# Binding SigX: a minibinder, mutation by mutation

The target is the ECF RNA polymerase sigma factor SigX from Flavobacteriales.

Target sequence: MKGQPGRMTEKQLIEAAKHNPARFAPLYNKYYKPIFIYIFKKLKDEELTGDITSRVFLKALLNIHKYEDRGFPFSSWLYKIAGNEVNMHFRKANKKQQVELNEKDLKVLMGEVSLDTEREEQLELVLDALNQLPLEVTELIDLRFFEQRSFKEMGDILGTTEGNAKIKTYRALDKLKKLLPDNNA

Starting minibinder: MDFKEAREKMVEKLEKFNPEGKKYFPYINKISDETLELLMKVSEPDNEAFVFAMPQFLHPRRWR

Predicted starting complex, target first:
Amino acid sequence: MKGQPGRMTEKQLIEAAKHNPARFAPLYNKYYKPIFIYIFKKLKDEELTGDITSRVFLKALLNIHKYEDRGFPFSSWLYKIAGNEVNMHFRKANKKQQVELNEKDLKVLMGEVSLDTEREEQLELVLDALNQLPLEVTELIDLRFFEQRSFKEMGDILGTTEGNAKIKTYRALDKLKKLLPDNNA
Amino acid sequence: MDFKEAREKMVEKLEKFNPEGKKYFPYINKISDETLELLMKVSEPDNEAFVFAMPQFLHPRRWR
Repeated sequence: MKGQPGRMTEKQLIEAAKHNPARFAPLYNKYYKPIFIYIFKKLKDEELTGDITSRVFLKALLNIHKYEDRGFPFSSWLYKIAGNEVNMHFRKANKKQQVELNEKDLKVLMGEVSLDTEREEQLELVLDALNQLPLEVTELIDLRFFEQRSFKEMGDILGTTEGNAKIKTYRALDKLKKLLPDNNA
Repeated sequence: MDFKEAREKMVEKLEKFNPEGKKYFPYINKISDETLELLMKVSEPDNEAFVFAMPQFLHPRRWR
């Protein structure tokens, strides 16, 4: 245990790790759980998640010299590496990342965009609209409604505040709503 | 590359630089070849600090 007077800030820990990889341990300990959860929610396989999580942190350690804190938090840099590893996994498996569409979660989303959750044809309308939206928009909806992330968690993942994550989510819902038929016609 | 031989060399390295390295041997055999390649890069012989850091990457905390 390092009995240094005063605790190092995260910025100081990052700079220390750039010069001495053994100093990376506190960053690993802080972020292991959030990164593991992020990957697990996409893969649903504990053993595979563990391997990919290890790979994320090894890549972070090897590339920490490339990280610059210019308003882009270290956590968000880690999440970018994690997302890339998940994407490479699905490409190698010749699989599309399939979000398992929980009917309950989908009905909540349908309600948020003012659709009648009891009509099957409106389910198809939502799915078609989701396929038309840019990736950055569908990622917000996925994190919030299908991964059930809090806005605080989304802020950490996206590199923004909890409040801004909420604003972005409602804007994404507005974009989804615009692709749906006008109920007042 | 012969990944069986690479795993054996990693086990030897862990024993040399980490007195408790033996408890990570089953994990060395479970990680993917891709992860092993990265671990080998981190554990290059001239950087003993990386070898001390490695056990935390080999024994991930369980999440429940």

Every structure here is computed, and every change in binding is a prediction, not a measurement.

## Arginine in place of Lys41, histidine in place of Pro60

This variant carries arginine in place of Lys41, on the binder's third helix, and histidine in place of Pro60, in the C-terminal loop. The modelled interface is essentially unchanged, so the starting design remains the current lead. Arg41 still rests against the target's Leu62, as Lys41 does. Pro60 touches the target's Tyr32, and His60 loses that contact. Position 41 keeps a long, positively charged side chain, which may be why little changes there.

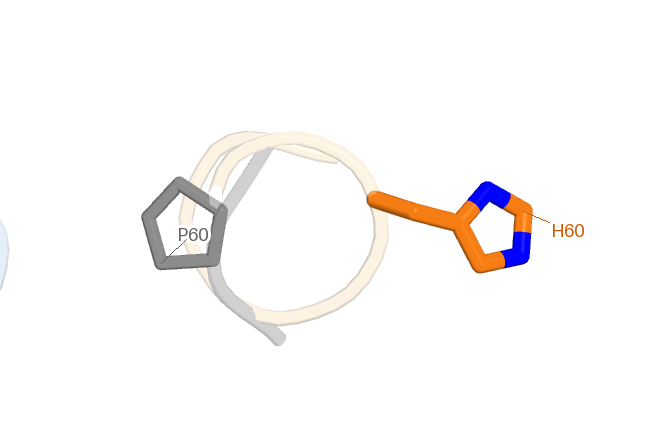
Histidine in place of Pro60, with the old side chain gray and the new one orange; target residues are blue in these close-ups, but none lies close enough to be drawn here. These views use one predicted model apiece and draw its polar contacts as dashes; the discussion ignores those that don't recur across predictions.

## Tryptophan in place of Leu38, proline in place of Val42

Both mutations fall on helix 3: tryptophan in place of Leu38 and proline in place of Val42. The pair is predicted to destabilize the complex severely, and the current lead stands. In the lead, Leu38 lies against the target's Arg55, Leu58 and Lys59, while Val42 meets its Leu58, Leu61 and Leu62. The model finds no reliable placement for the variant, so there are no new contacts to compare. Proline fits poorly inside a helix, which may contribute, but the mutations are not tested apart.

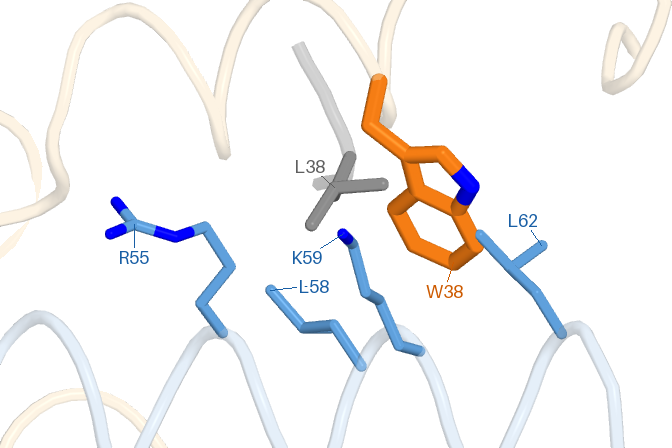
Tryptophan in place of Leu38, laid onto the earlier design's pose, near the target's Arg55, Leu58, Lys59 and Leu62.

## Isoleucine in place of Ser32, methionine in place of Leu38

Here isoleucine takes the place of Ser32, in the loop before helix 3, and methionine the place of Leu38. This is expected to be a far weaker binder, and it is set aside. Ser32 hydrogen-bonds to the target's Asp51 and Arg55 and also reaches Asp51 through its own backbone. Again the variant has no trustworthy pose. Isoleucine's side chain cannot hydrogen-bond, a plausible part of the loss, though the share due to Met38 is unknown.

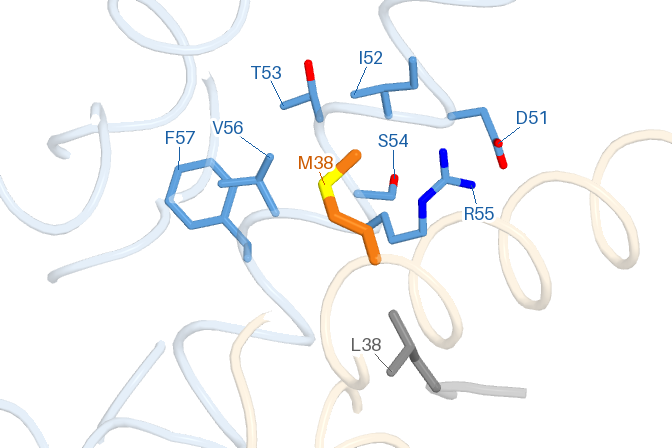
Methionine in place of Leu38, laid onto the earlier design's pose, near target residues Asp51 to Phe57.

## Tyrosine in place of Phe50, asparagine in place of Pro60

Next come tyrosine in place of Phe50, on helix 4, and asparagine in place of Pro60. Predicted binding holds level, and the current lead is kept. Phe50 sits against the target's Pro21 and Leu61; Tyr50 keeps Pro21 but drops Leu61. Asn60 still touches the target's Tyr32 and adds a hydrogen bond to it from its backbone. Tyrosine remains large and aromatic, which may explain why the swap is tolerated.

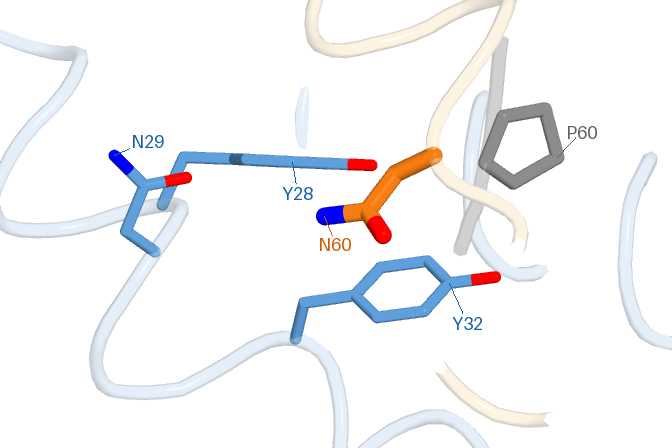
Asparagine in place of Pro60, near the target's Tyr28, Asn29 and Tyr32.

## Glutamate in place of Ala53, glutamate in place of Arg61

This variant puts glutamate in place of Ala53, on helix 4, and in place of Arg61, in the C-terminal loop. The modelled interface neither gains nor loses appreciably, so the lead does not change. Ala53 only grazes the target's Ala22, and Glu53 has no lasting contact. Arg61 hydrogen-bonds to the target's Asn29, and Glu61 does not. That bond may therefore contribute little to the predicted binding.

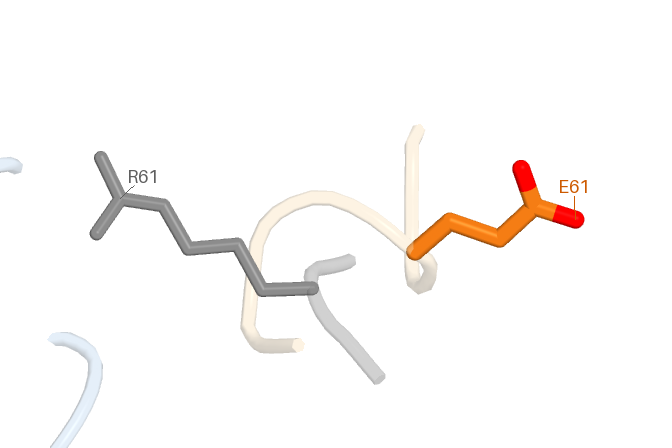
Glutamate in place of Arg61, with the old binder laid onto the new pose; no target residue is close enough to be drawn.

## Glutamine in place of Lys41, glutamine in place of Pro45

Both mutations are on helix 3: glutamine in place of Lys41 and glutamine in place of Pro45. The pair is predicted to stabilize the complex, and both mutations carry forward in a new current lead. Gln41 keeps its contact with the target's Leu62, and Gln45 now brushes the same residue. Elsewhere, Phe50 exchanges the target's Pro21 for Ala25, Arg62 reaches its Glu46, and Trp63 reaches its Phe40. Losing a charge beside greasy Leu62 may help, but the two glutamines arrive together and cannot be credited separately.

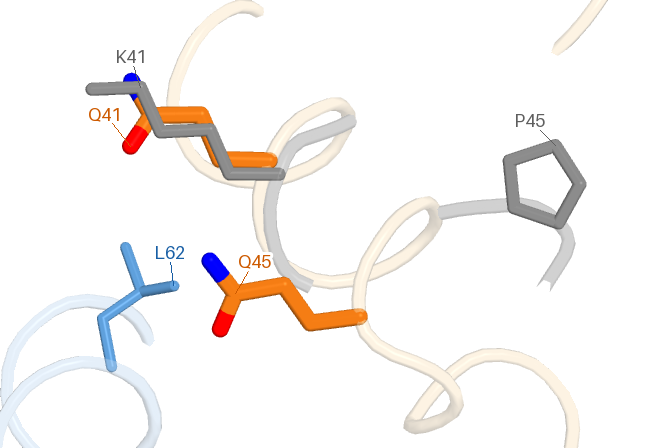
Glutamine in place of Lys41 and of Pro45, near the target's Leu62.

## Asparagine in place of Leu39, leucine in place of Phe50

On this lead, asparagine replaces Leu39, on helix 3, and leucine replaces Phe50. The modelled interface deteriorates, and the lead is retained. Asn39 still touches the target's Leu58, as Leu39 does. Phe50, by contrast, meets the target's Ala22, Phe24, Ala25 and Leu61, and Leu50 keeps none of them. The smaller side chain may fill that greasy patch poorly, although polar Asn39 could also share the blame.

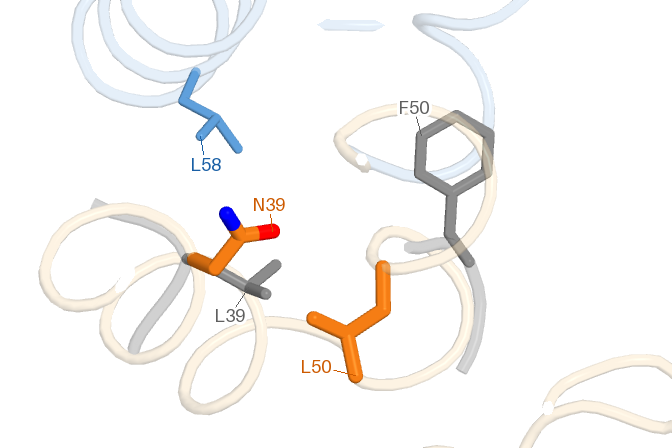
Leucine in place of Phe50 and asparagine in place of Leu39, with the old binder laid onto the new pose, near the target's Leu58.

## Glycine in place of Gln41, arginine in place of Phe50

Now glycine stands in place of Gln41 and arginine in place of Phe50. The variant is expected to be a much weaker binder, and it goes no further. Gly41 no longer reaches the target's Leu62. Arg50 gives up Phe50's greasy neighbors and touches the target's Asn20 instead. A charged side chain is a poor match for a nonpolar patch, a likely factor, but the loss at position 41 is mixed in with it.

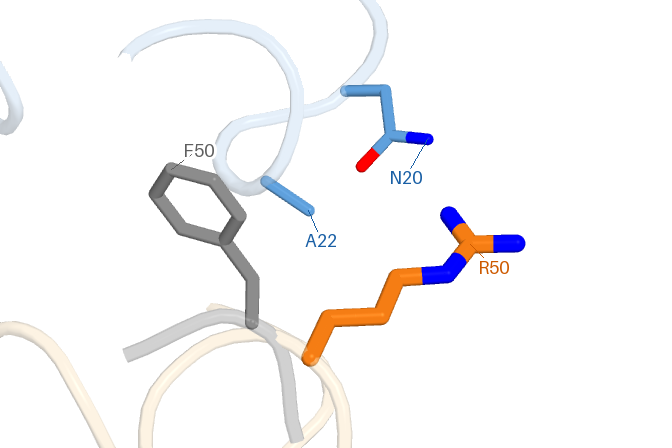
Arginine in place of Phe50, with the old binder laid onto the new pose, near the target's Asn20 and Ala22.

## Phenylalanine in place of Leu39, methionine in place of Pro60

This time phenylalanine replaces Leu39, and methionine replaces Pro60. No real change in binding is predicted, so the current lead carries on. Phe39 stays against the target's Leu58, one nonpolar side chain standing in for another. Pro60 touches the target's Gly50 in this lead, and Met60 lets go of it. Some contacts from Val42 and Phe50 also disappear, at no clear predicted cost.

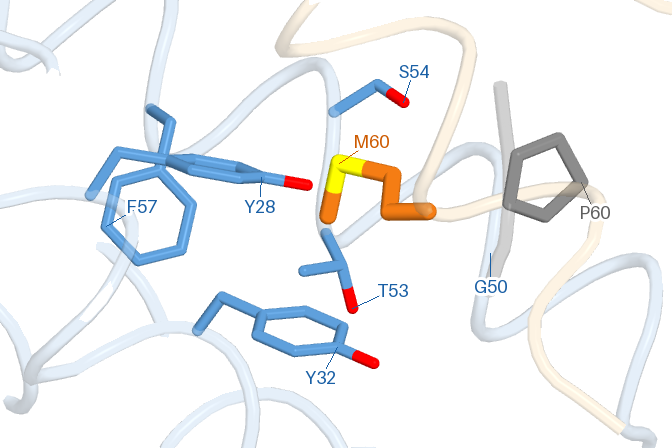
Methionine in place of Pro60, with the old binder laid onto the new pose, near target residues including Tyr28, Tyr32, Gly50 and Phe57.

## Tyrosine in place of Phe57, methionine in place of Arg62

Tyrosine in place of Phe57, on helix 4, is paired with methionine in place of Arg62, in the C-terminal loop. Predicted binding is about equal, and the current lead stays put. Tyr57 keeps its backbone hydrogen bonds to the target's Tyr28 and Ser54, and its contact with Tyr28, but leaves the target's Phe57 and Leu58. Met62, being uncharged, cannot keep Arg62's salt bridge to the target's Glu46. The whole pose shifts, which clouds any tidy explanation.

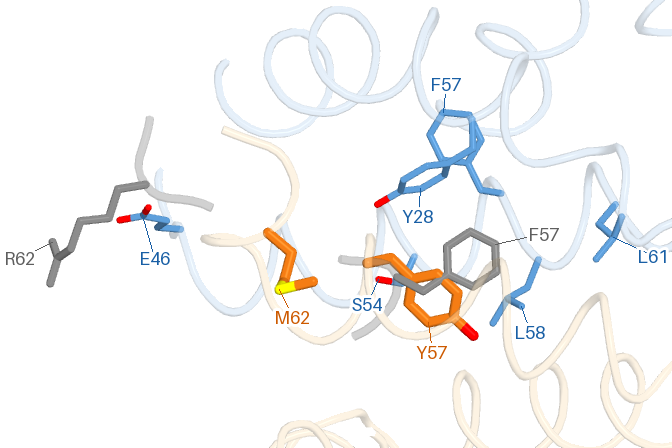
Tyrosine in place of Phe57 and methionine in place of Arg62, near target residues including Tyr28, Glu46, Phe57 and Leu58.

## Valine in place of Gln45, phenylalanine in place of Gln56

In this variant valine replaces Gln45, and phenylalanine replaces Gln56, on helix 4. The modelled interface comes out level, and the lead is unchanged. Val45 brushes the target's Leu62 just as Gln45 does. Gln56 touches the target's Tyr28 and bonds to it through its backbone. Phe56 spreads over the target's Phe24, Tyr28, Phe57 and Leu58, with its backbone now bonded to Ser54. The pose moves, and contacts lost by Asn47, Phe50 and the binder's Phe57 may offset that gain.

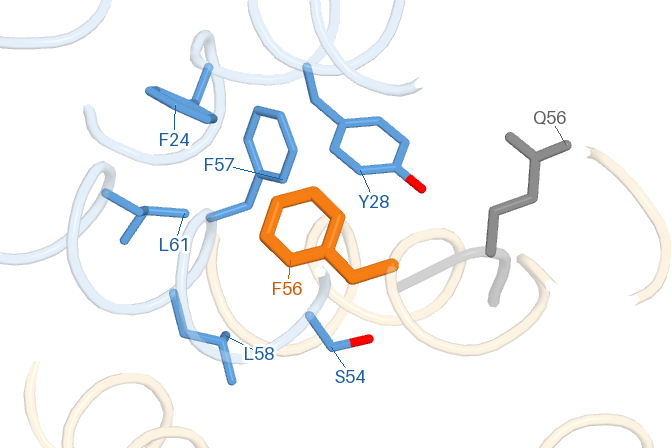
Phenylalanine in place of Gln56, near target residues including Phe24, Tyr28, Phe57 and Leu58.

## Glutamine in place of Arg61, isoleucine in place of Trp63

Both mutations sit in the C-terminal loop: glutamine in place of Arg61 and isoleucine in place of Trp63. The complex is predicted to be neither stabilized nor destabilized, so the lead persists. Gln61 keeps Arg61's contact with the target's Tyr32 and adds a hydrogen bond to it. Ile63 holds on to the target's Phe36 and Ile37, trading Phe40 for Lys33. Both large side chains at 63 are nonpolar, which may be enough here.

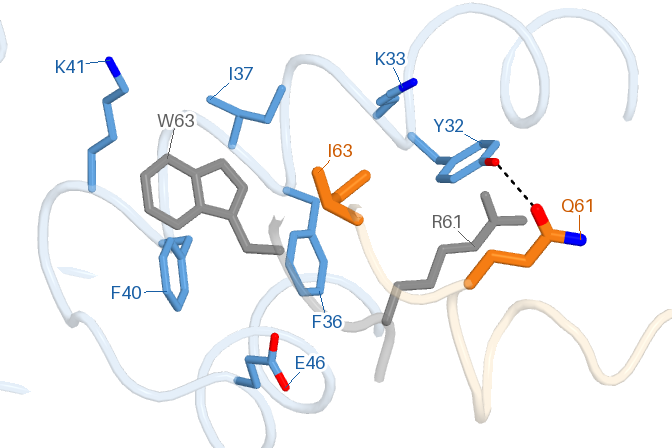
Isoleucine in place of Trp63 and glutamine in place of Arg61, near target residues including Tyr32, Lys33, Phe36, Ile37 and Phe40.

## Histidine in place of Gln56, isoleucine in place of Phe57

Histidine in place of Gln56 now comes with isoleucine in place of Phe57. This is expected to bind about as well as the current lead, which is kept. His56 retains both the backbone bond to the target's Tyr28 and the contact with its ring. Ile57 still covers the target's Tyr28, Phe57 and Leu58, but its backbone bonds only to Ser54. Isoleucine is bulky and nonpolar, so it may stand in adequately for phenylalanine, even as the pose shifts.

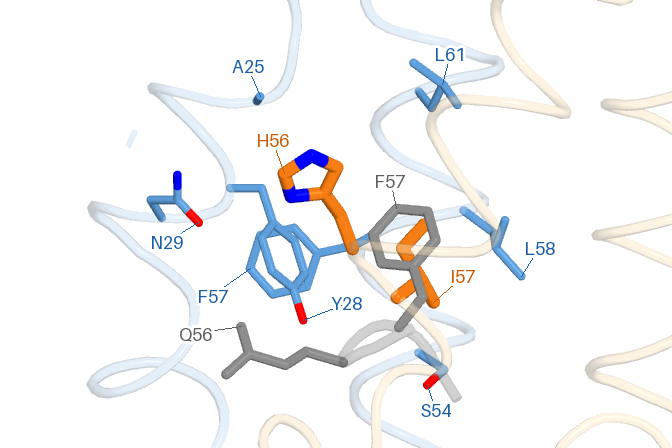
Isoleucine in place of Phe57 and histidine in place of Gln56, near target residues including Tyr28, Ser54, Phe57 and Leu58.

## Asparagine in place of Lys30, glutamine in place of Thr35

Asparagine replaces Lys30, on helix 2, and glutamine replaces Thr35, on helix 3. The modelled interface deteriorates drastically, and the current lead survives. Thr35 hydrogen-bonds to the target's Asp51, including its backbone, and to its Arg55. Lys30 merely skims the target's Glu47. The variant has no dependable pose to inspect. Glutamine is polar too, so its greater size may be the trouble at 35, but Asn30 is not ruled out.

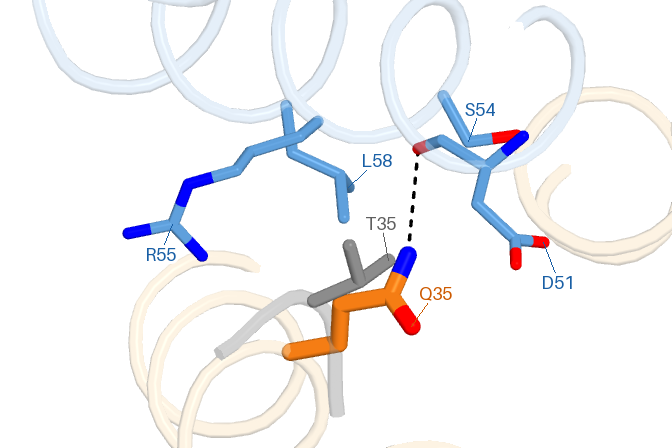
Glutamine in place of Thr35, near the target's Asp51, Ser54, Arg55 and Leu58.

## Threonine in place of Pro55, histidine in place of Gln56

On helix 4, threonine takes the place of Pro55 and histidine that of Gln56. This is expected to be a stronger binder, and both mutations join the current lead. Neither Pro55 nor Thr55 touches the target. His56 keeps its backbone bond to the target's Tyr28 but loses the side-chain contact. The pose shifts: Ala49 now meets the target's Pro21, and Phe52 its Phe24 and Ala25, while Val42, Asn47 and Phe50 each lose a contact. The contacts do not settle which mutation matters.

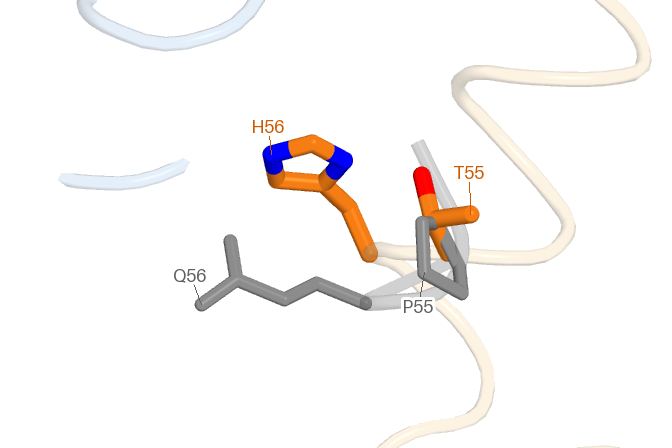
Histidine in place of Gln56 and threonine in place of Pro55, with the old binder laid onto the new pose; no target residue is close enough to be drawn.

## Arginine in place of Glu34, valine in place of Phe52

Arginine in place of Glu34, at helix 3, reverses a charge, and valine in place of Phe52 trims helix 4. Even so, predicted binding barely differs, and the lead remains. Glu34 forms salt bridges with the target's Arg55 and Lys92. Arg34 sits near like charges on Arg55 and Lys59, but pairs with the target's Glu85, which may compensate. Val52 swaps the target's Phe24 and Ala25 for Ala22.

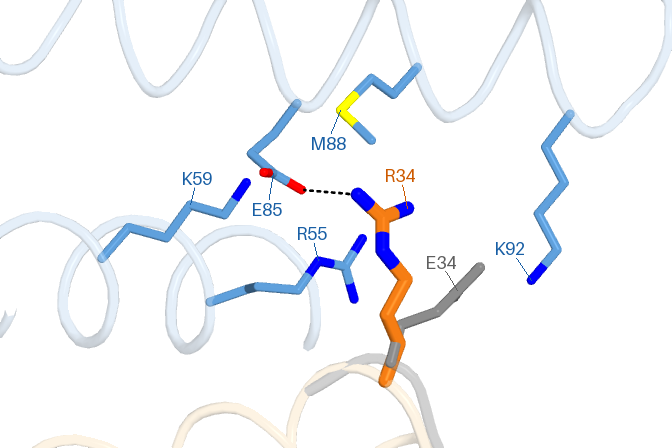
Arginine in place of Glu34, near the target's Arg55, Lys59, Glu85, Met88 and Lys92.

## Glutamine in place of Ile31, lysine in place of Leu58

Glutamine replaces Ile31, in the loop before helix 3, and lysine replaces Leu58, at helix 4. The pair is predicted to destabilize the complex, and neither mutation is adopted. Gln31 makes only glancing contact, much like Ile31. Lys58 gains the target's Tyr28 and Tyr32, yet His56 loses its backbone bond to Tyr28, and the binder's Phe57 loses the target's Phe24 and Ser54. Those losses may outweigh the gains.

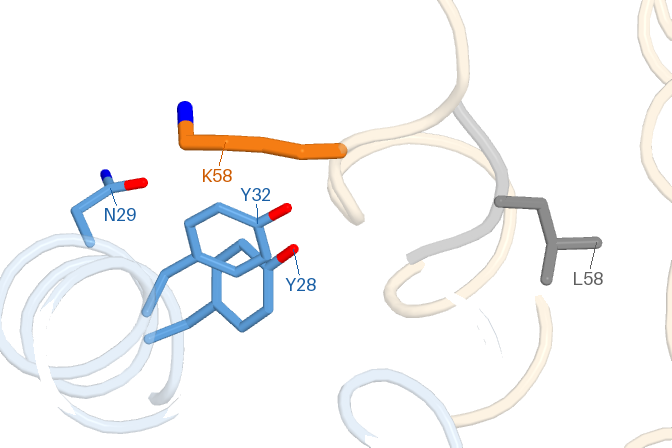
Lysine in place of Leu58, with the old binder laid onto the new pose, near the target's Tyr28, Asn29 and Tyr32.

## The final design

The best design is the lead carrying glutamine at 41 and 45, threonine at 55 and histidine at 56. It is predicted to bind far more strongly than the starting design.

Final sequence: MDFKEAREKMVEKLEKFNPEGKKYFPYINKISDETLELLMQVSEQDNEAFVFAMTHFLHPRRWR

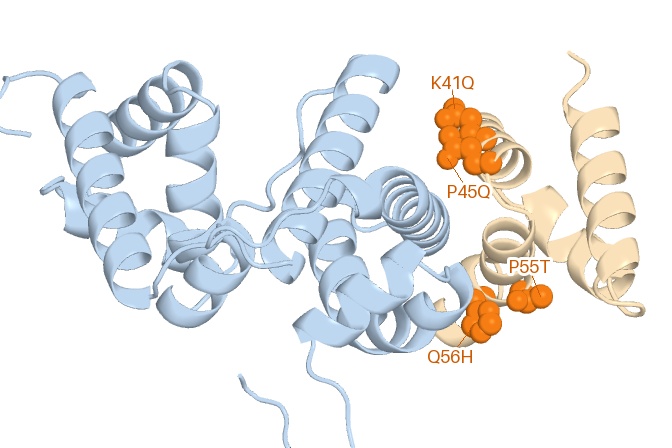
The whole final complex, target pale blue and binder pale orange, with the side chains that differ from the start as orange spheres.

## What this target wants from a binder

The predictions favor a polar edge beside a greasy face. At the edge, Ser32 and Thr35 hydrogen-bond to the target's Asp51 and Arg55. Small hydroxyl side chains look best there, since isoleucine at 32 and glutamine at 35 each appear in a variant that fares far worse, though never alone. Glu34 suits Arg55 and Lys92, but arginine is tolerated.

On helix 3, Leu38, Leu39 and Val42 cover the target's Leu58 and its neighbors. The predictions favor keeping them nonpolar, and avoiding proline at 42. Position 39 accepts phenylalanine; position 38 is never tested alone. At 41, a side chain long enough to reach Leu62 seems useful: arginine and glutamine keep that contact, and glycine loses it.

On helix 4, Phe57 meets a nonpolar patch around the target's Tyr28, Phe57 and Leu58, where tyrosine and isoleucine also serve. At 50, keep an aromatic: tyrosine is tolerated, while leucine and arginine coincide with losses. In the final pose, Ala49 and Phe52 do much of the work nearby, though valine is tolerated at 52. Position 56 takes glutamine, histidine or phenylalanine. Lysine at 58 is best avoided, with the caveat that Gln31 comes with it.

The C-terminal loop is forgiving: 60, 61, 62 and 63 all accept substitutions without clear predicted cost. Because most mutations arrive in pairs, these are preferences to test, not rules.